# Reading a nanobody interface with a HicB-like antitoxin

The starting design is a 118-residue nanobody with no reliably predicted position on its target, a HicB-like antitoxin domain-containing protein. All structures and binding effects described here are computed rather than measured.

Target sequence: MRYTVVIEKGETSYGAYVPDLPGCVAVGETLEEIKQMIAEAIEFHLEGMLEDGLPIPKPTSIAHEVEVANYIKT

Starting binder sequence: EVQLVESGGGVVQPGRSLRLSCAASGFPLSSYYMHWVRQAPGKGLEWIGNIFFSGRASYNPSLKSLVTISRDDSTNTLYLQMNSLRAEDTAIYYCARAGGSYYSFDYWGKGTLVTVSS

Backbone model:
């Protein structure tokens, strides 16, 4: 089972969140760290849901990248 | 020193709206995932939602139509707008910062009490 993760680069850190698991997030200082942290956060989140007797959400989100024209102003 | 201070709580009548504030110091709100959680009397913690670096927010599905989370980066202040308040919304409301090394929150405010009563 695979959940889609979105990594968000901030000014001083990386964040990650899981579209199919609201509230499952992690923060890390490096890209390698954030990949580790969100993987652990997912496992912990799912374990907590099981303890509460909640159904595990199925992963239904898919990420897609689209190239666009340059909208960034100098 | 990291510090989070909630304010804006109080006694309100059912059906009214209320905006809570969370003033943060010691770190920029835009670099962390910030959450609102609440605890009703005799209940466990309930997650309300979080705000991403971009300023977009995610919400507990049961509360999604009733709440809005926003952030003002110039004042380093997080907001929770609550509408159509009900007696079951009576709780202590906390803002919290997600930790990088922890799955729980690493810093919490002291909370602000909201009492919804006629």
């Amino acid at each position: 089972m695979r959940y889609t993760v979105v990594i968000e680069k901030g000014e001083t850190s990386y964040g990650a969140y899981v579209p199919d698991l609201p509230g499952c997030v992690a923060v890390g200082e490096t890209l390698e760290e954030i990949k580790q942290m969100i993987a652990e956060a997912i496992e912990f989140h799912l374990e907590g849901m099981l303890e509460d007797g909640l159904p595990i959400p199925k992963p239904t989100s898919i990420a897609h990248e689209v190239e666009v024209a340059n909208y960034i102003k100098t | 020193e990291v510090q989070l201070v909630e304010s804006g709580g109080g006694v309100v009548q059912p059906g009214r709206s209320l905006r809570l504030s969370c003033a943060a110091s010691g770190f920029p709100l835009s670099s962390y995932y910030m959450h609102w959680v609440r605890q009703a009397p005799g209940k466990g913690l309930e997650w309300i939602g979080n705000i991403f670096f971009s300023g977009r927010a995610s919400y507990n599905p049961s509360l999604k139509s009733l709440v809005t989370i926003s952030r003002d980066d110039s004042t380093n202040t997080l907001y929770l707008q609550m509408n159509s308040l009900r007696a079951e919304d009576t709780a202590i409301y906390y803002c919290a910062r997600a930790g990088g090394s922890y799955y729980s929150f690493d810093y919490w405010g002291k909370g602000t009490l909201v009492t919804v009563s006629s």

Residues are numbered sequentially along each chain, not by an antibody scheme. Every change is in the binder, whose three recognition loops are CDR1, CDR2 and CDR3. Each mutant is made from, and compared with, the best design so far, called the baseline.

## F52Y+F53H

The prediction for F52Y+F53H is impaired binding. Both CDR2 phenylalanines become more polar rings, but neither design docks reliably, so no contacts explain the loss. The starting design remains the baseline.

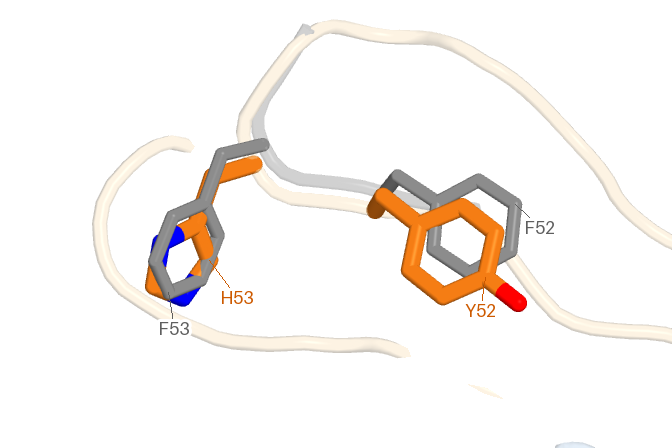
F52Y+F53H, with the old binder laid onto the new pose; in the close-ups, old side chains are gray, new ones orange and any target residues blue. Throughout, dashed lines are the polar contacts of just the one model drawn; a bond that most other predictions lack is treated as absent in the text.

## F53R+S101V

F53R+S101V is flagged for a predicted loss of affinity. It puts a positive charge in CDR2 and a branched hydrophobic side chain in CDR3. The pose stays uncertain, and the pair is dropped.

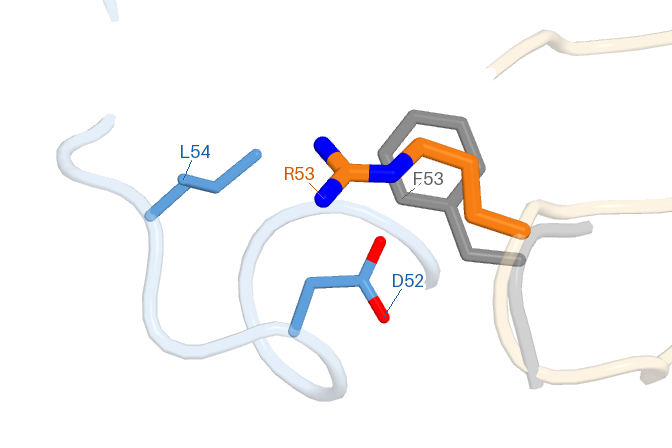
F53R near target D52 and L54, with the old binder laid onto the new pose.

## F53R

With F53R alone, the binder ends up with worse predicted binding. Trading the ring for a flexible, charged side chain is therefore unfavorable even without S101V, though there is no dependable pose to show why. F53 stays.

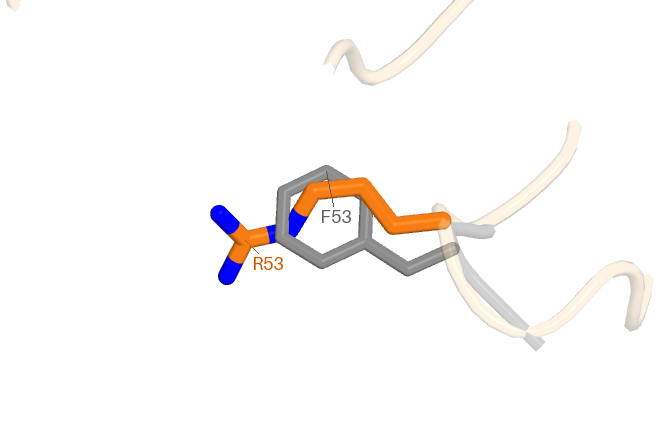
F53R, with the old binder laid onto the new pose and no target residue close enough to draw.

## N50L

N50L appears inconsequential for predicted binding. Replacing this CDR2 amide with a hydrophobic group of similar size leaves the docking unresolved, and the change is not kept.

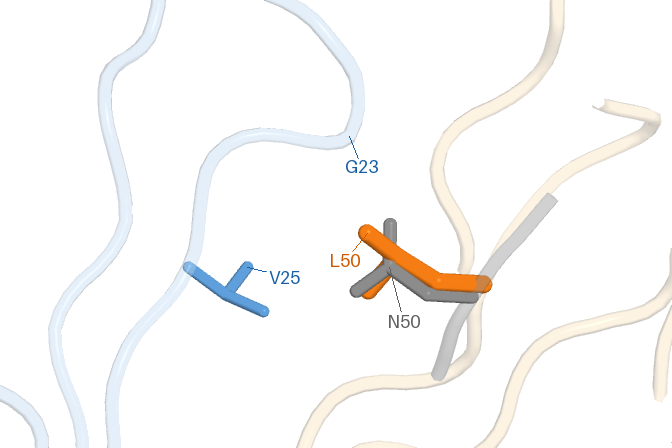
N50L near target G23 and V25.

## F53G

Computed affinity following F53G turns out lower. Glycine removes the side chain and loosens the backbone. Either could matter, but the placement is too uncertain to tell, and the baseline stands.

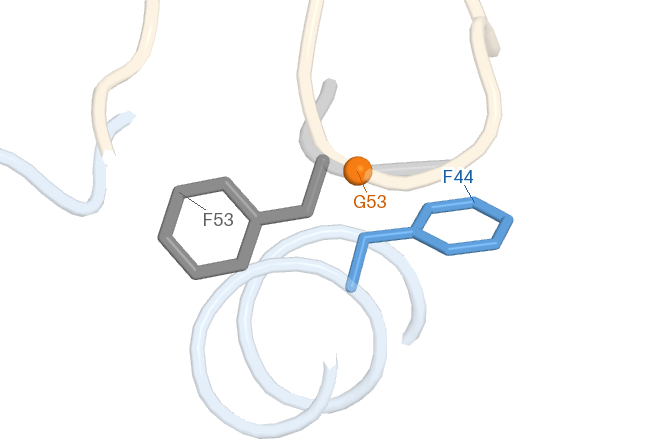
F53G near target F44, with the old binder laid onto the new pose.

## F52L

The prediction for F52L is improved binding. The binder now takes a well-defined position, with its L52 against Y17 on a target strand. Leucine stays hydrophobic but is smaller than phenylalanine, so it may let CDR2 settle where the ring fits poorly. This mutant becomes the baseline.

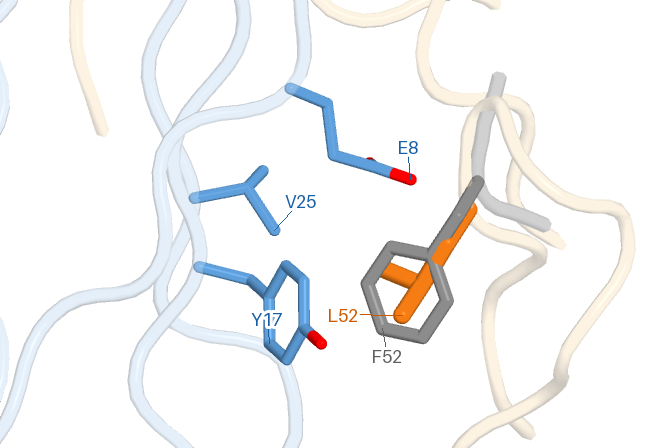
F52L near target E8, Y17 and V25.

## F53H

F53H is flagged for a large predicted loss of affinity. In the baseline, binder F53 lies against target E8, G10, Y14 and G15, with a backbone hydrogen bond to E8. With histidine, the pose becomes unreliable. Glycines leave the target's backbone exposed, and a broad nonpolar ring probably covers that surface better than a smaller, polar one. F53 is retained.

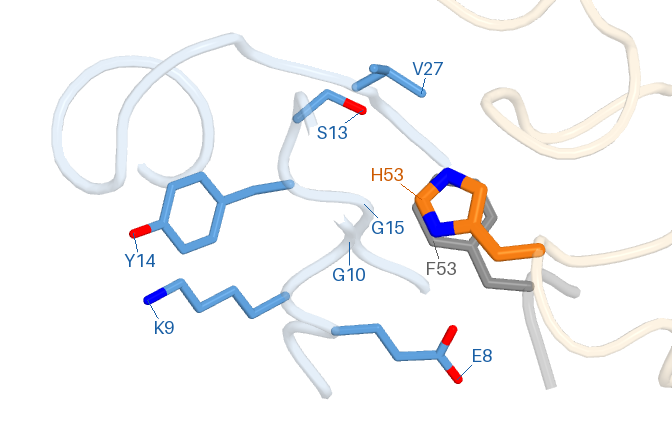
F53H among target residues including E8, G10, Y14 and G15.

## Y33I+F53Y

With Y33I+F53Y, the binder ends up with far worse predicted binding. In the baseline, Y33 of CDR1 rests on target G15, A16, V25, A26 and V27, and hydrogen bonds to E8 and the backbone of A16. Isoleucine cannot make those side-chain bonds, while F53Y adds a hydroxyl to the other ring. Either change could explain why the defined pose disappears, and neither is kept.

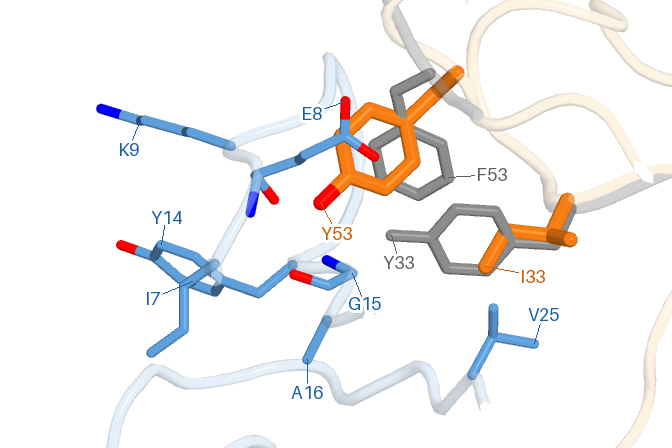
Y33I+F53Y laid onto the earlier pose, near target residues including E8, Y14, G15, A16 and V25.

## Y33G+Y102F

Y33G+Y102F appears highly detrimental to predicted binding. Glycine removes both the ring and the hydroxyl of binder Y33, and the docking again becomes uncertain. Y102 in CDR3 has no consistent target contact in the baseline, making Y33G the likelier cause, although it is not tested alone. The pair is discarded.

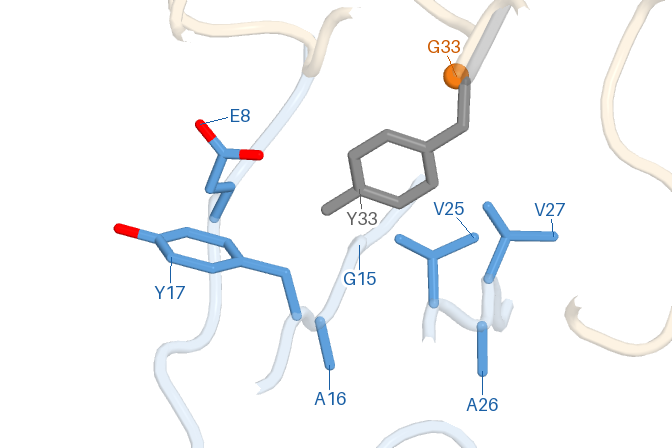
Y33G laid onto the earlier pose, near target residues including E8, A16, V25 and V27.

## S58Q

Computed affinity following S58Q turns out higher. Serine at this CDR2 position makes no lasting contact, whereas glutamine touches target P22 and hydrogen bonds to the backbone of target G23. Its extra length plausibly brings a polar group within reach of this loop. S58Q joins F52L in the baseline.

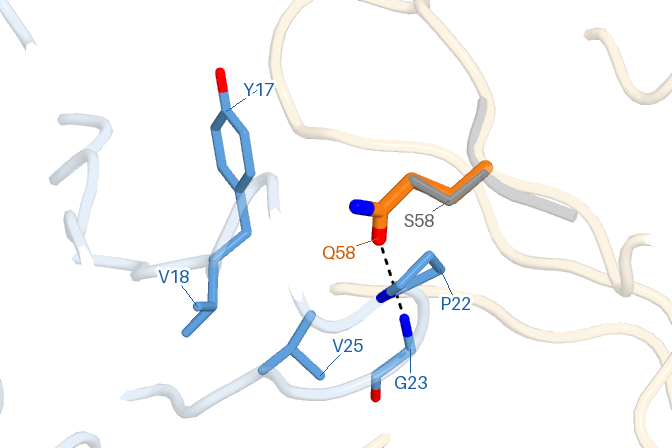
S58Q near target Y17, V18, P22, G23 and V25.

## S101G

The prediction for S101G is essentially unaltered binding. In CDR3, serine grazes target M37, while glycine brushes target G23, V25, A41, F44 and H45. Elsewhere, binder S31, H35 and Y102 gain contacts with target T12, G23 and H45, respectively, but binder Y102 and Y103 leave target F44. The gains and losses may cancel, and the baseline stands.

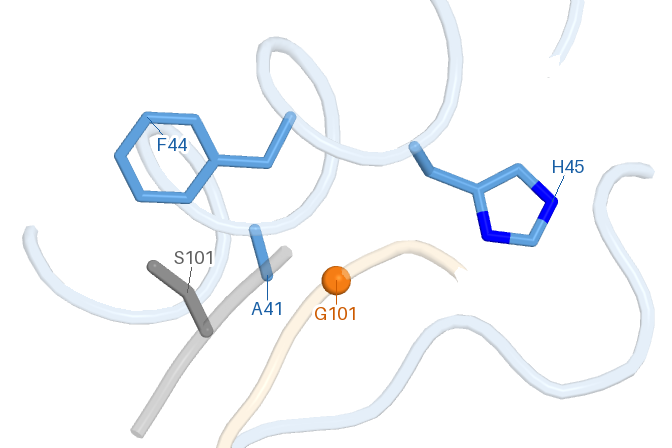
S101G near target A41, F44 and H45, with the old binder laid onto the new pose.

## Y102I

Y102I registers as roughly neutral for predicted affinity. Tyrosine leans on target F44, whereas isoleucine meets target G23 and H45, and binder Y103 picks up target G48. This part of CDR3 seems able to exchange one set of contacts for another at little cost. Y102 stays.

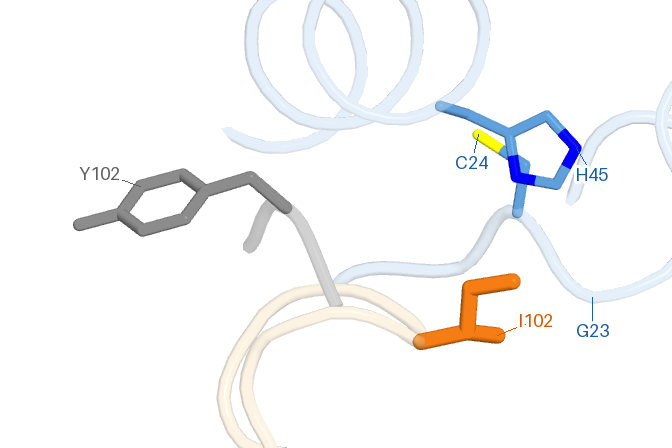
Y102I near target G23, C24 and H45, with the old binder laid onto the new pose.

## R56H

With R56H, the binder is expected to bind about as well as before. Neither side chain at this CDR2 position engages the target consistently, which fits the lack of effect. The change is set aside.

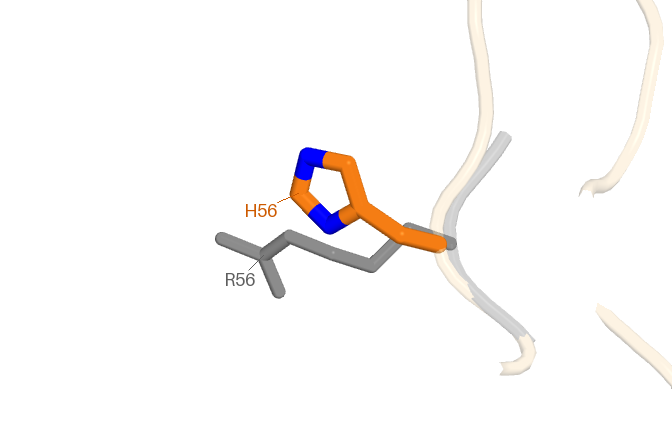
R56H, with no target residue close enough to draw.

## G100K

G100K appears to make little difference to predicted binding. Glycine here in CDR3 has no stable contact, while lysine reaches target V27 and E29 and forms a salt bridge with the latter. The attraction may only just repay the cost of shedding water and restraining a long side chain. The baseline is unchanged.

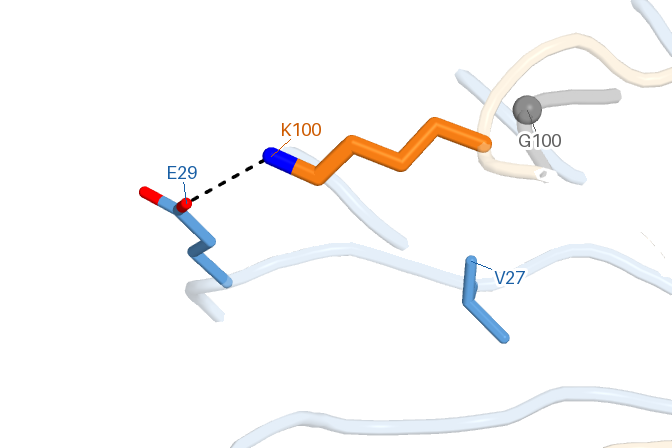
G100K near target V27 and E29.

## A98Q+Y103N

Computed affinity following A98Q+Y103N turns out higher. At binder position 98, glutamine turns a glancing touch on target V25 into real packing. Further along CDR3, asparagine gives up the tyrosine's contacts with target F44 and H45, including a hydrogen bond to H45. Better packing or a less crowded loop could be responsible, but neither change is isolated. Both enter the baseline.

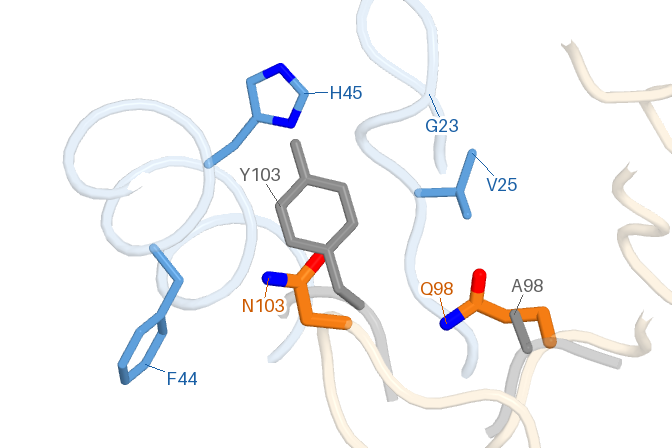
A98Q+Y103N near target G23, V25, F44 and H45.

## L52K+F53E

The prediction for L52K+F53E is severely impaired binding. Charges replace two hydrophobic side chains that cover target Y17 and the patch around target G10 and G15, and the binder no longer docks reliably. Repulsion between the new glutamate and target E8 may add to the cost. Neither change is kept.

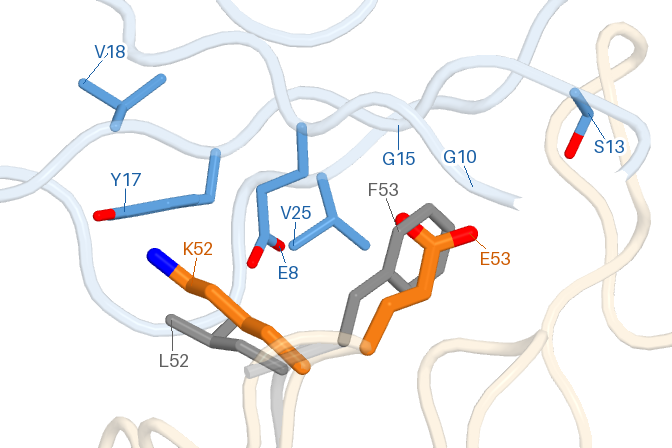
L52K+F53E laid onto the earlier pose, near target residues including E8, G10, G15 and Y17.

## L52K

L52K alone is flagged for a large predicted loss of affinity. Like leucine, lysine lies against target Y17, while binder Y33 trades packing on target V27 for E8. These modest shifts hardly explain so large a drop. One possibility is that the site shields the lysine's charge from water without adequate compensation. L52 stays.

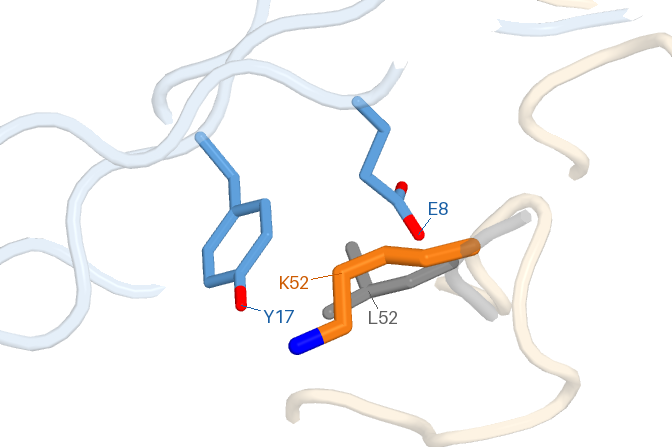
L52K near target E8 and Y17.

## G100K+S101G

With G100K+S101G, the binder ends up with better predicted binding. In the baseline, binder G100 only skims target V27 and M37, and S101 has no regular partner. Now K100 forms salt bridges with target E29 and E33, and the backbone of G101 hydrogen bonds to that of target V27. Binder Y33 and S54 add contacts with target E8, and binder R56 meets target Y17. In exchange, Y33 loses packing on target A16 and V27, as does binder Q98 on target V25.

Each change is about neutral alone, so glycine may let the loop bend to position the lysine. However, those single mutants lack A98Q+Y103N, which could also contribute. Both changes join the baseline.

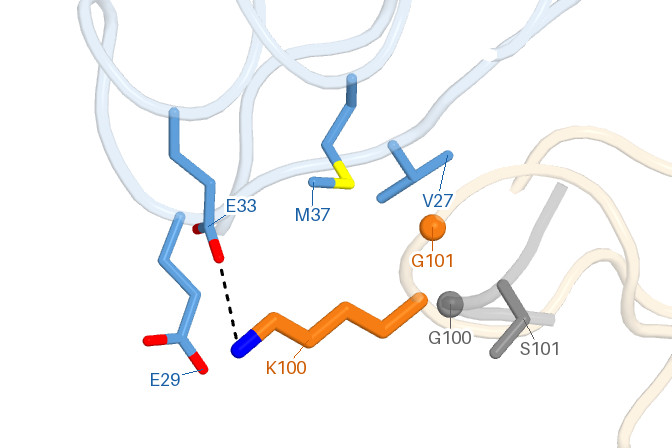
G100K+S101G near target V27, E29, E33 and M37.

## Q98Y

Q98Y appears detrimental to predicted binding. Glutamine now only grazes target V25 and V27, and tyrosine sits more firmly on V25. Binder Y33 regains packing on target A16 and V27 but loses it on E8. Binder F53 also leaves target Y14, and binder S54 loses a hydrogen bond to target E8. The bulky ring may nudge CDR2 away from its preferred fit, and Q98 is retained.

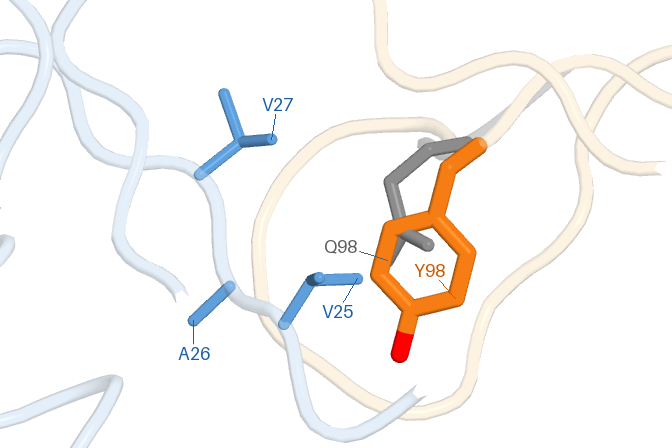
Q98Y near target V25, A26 and V27.

## What this target wants from a binder

The best design carries F52L+S58Q+A98Q+G100K+S101G+Y103N. It has a confidently modelled interface and is predicted to bind far better than the start.

Final binder sequence: EVQLVESGGGVVQPGRSLRLSCAASGFPLSSYYMHWVRQAPGKGLEWIGNILFSGRAQYNPSLKSLVTISRDDSTNTLYLQMNSLRAEDTAIYYCARQGKGYNSFDYWGKGTLVTVSS

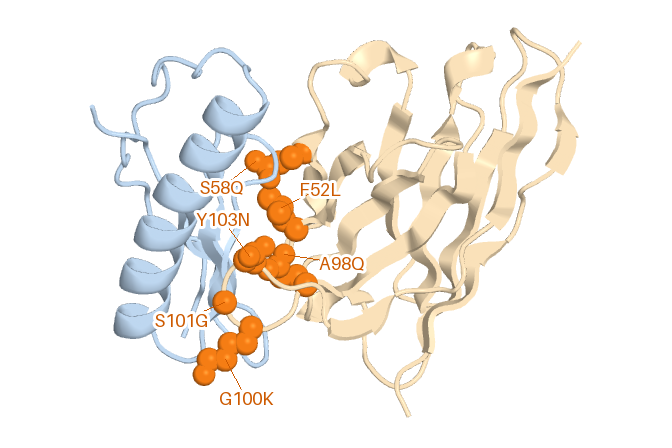
The final complex, with the target pale blue, the binder pale orange and side chains that differ from the start as orange spheres.

The predictions favor an interface centered on the target's strands. At binder position 33, tyrosine supplies a ring for target G15 and V25 and hydrogen bonds for E8 and the A16 backbone. Position 52 suits a medium-sized aliphatic side chain, leucine, against target Y17. Position 53 suits phenylalanine over the glycine-rich patch, with binder S54 hydrogen bonding to target E8 alongside.

Around that center, the predictions favor polar side chains with reach. Binder Q58 hydrogen bonds to the backbone of target V18 and G23. Binder K100 pairs with target E29 and E33, with a predicted benefit seen only when G101 accompanies it. Binder Q98 and N103 are supported as a pair. Binder Y102 and N103 finish against the target helix bearing F44, although position 102 tolerates isoleucine in an earlier baseline, and framework W47 covers target P22 and G23.

The predictions argue against lysine at binder position 52, against charged, more polar or absent side chains at 53, and against a bulky tyrosine at 98. They also caution against replacing Y33, though that evidence comes only from double mutants. Added contacts alone do not ensure better predicted binding, especially when they come at the expense of those made by CDR2.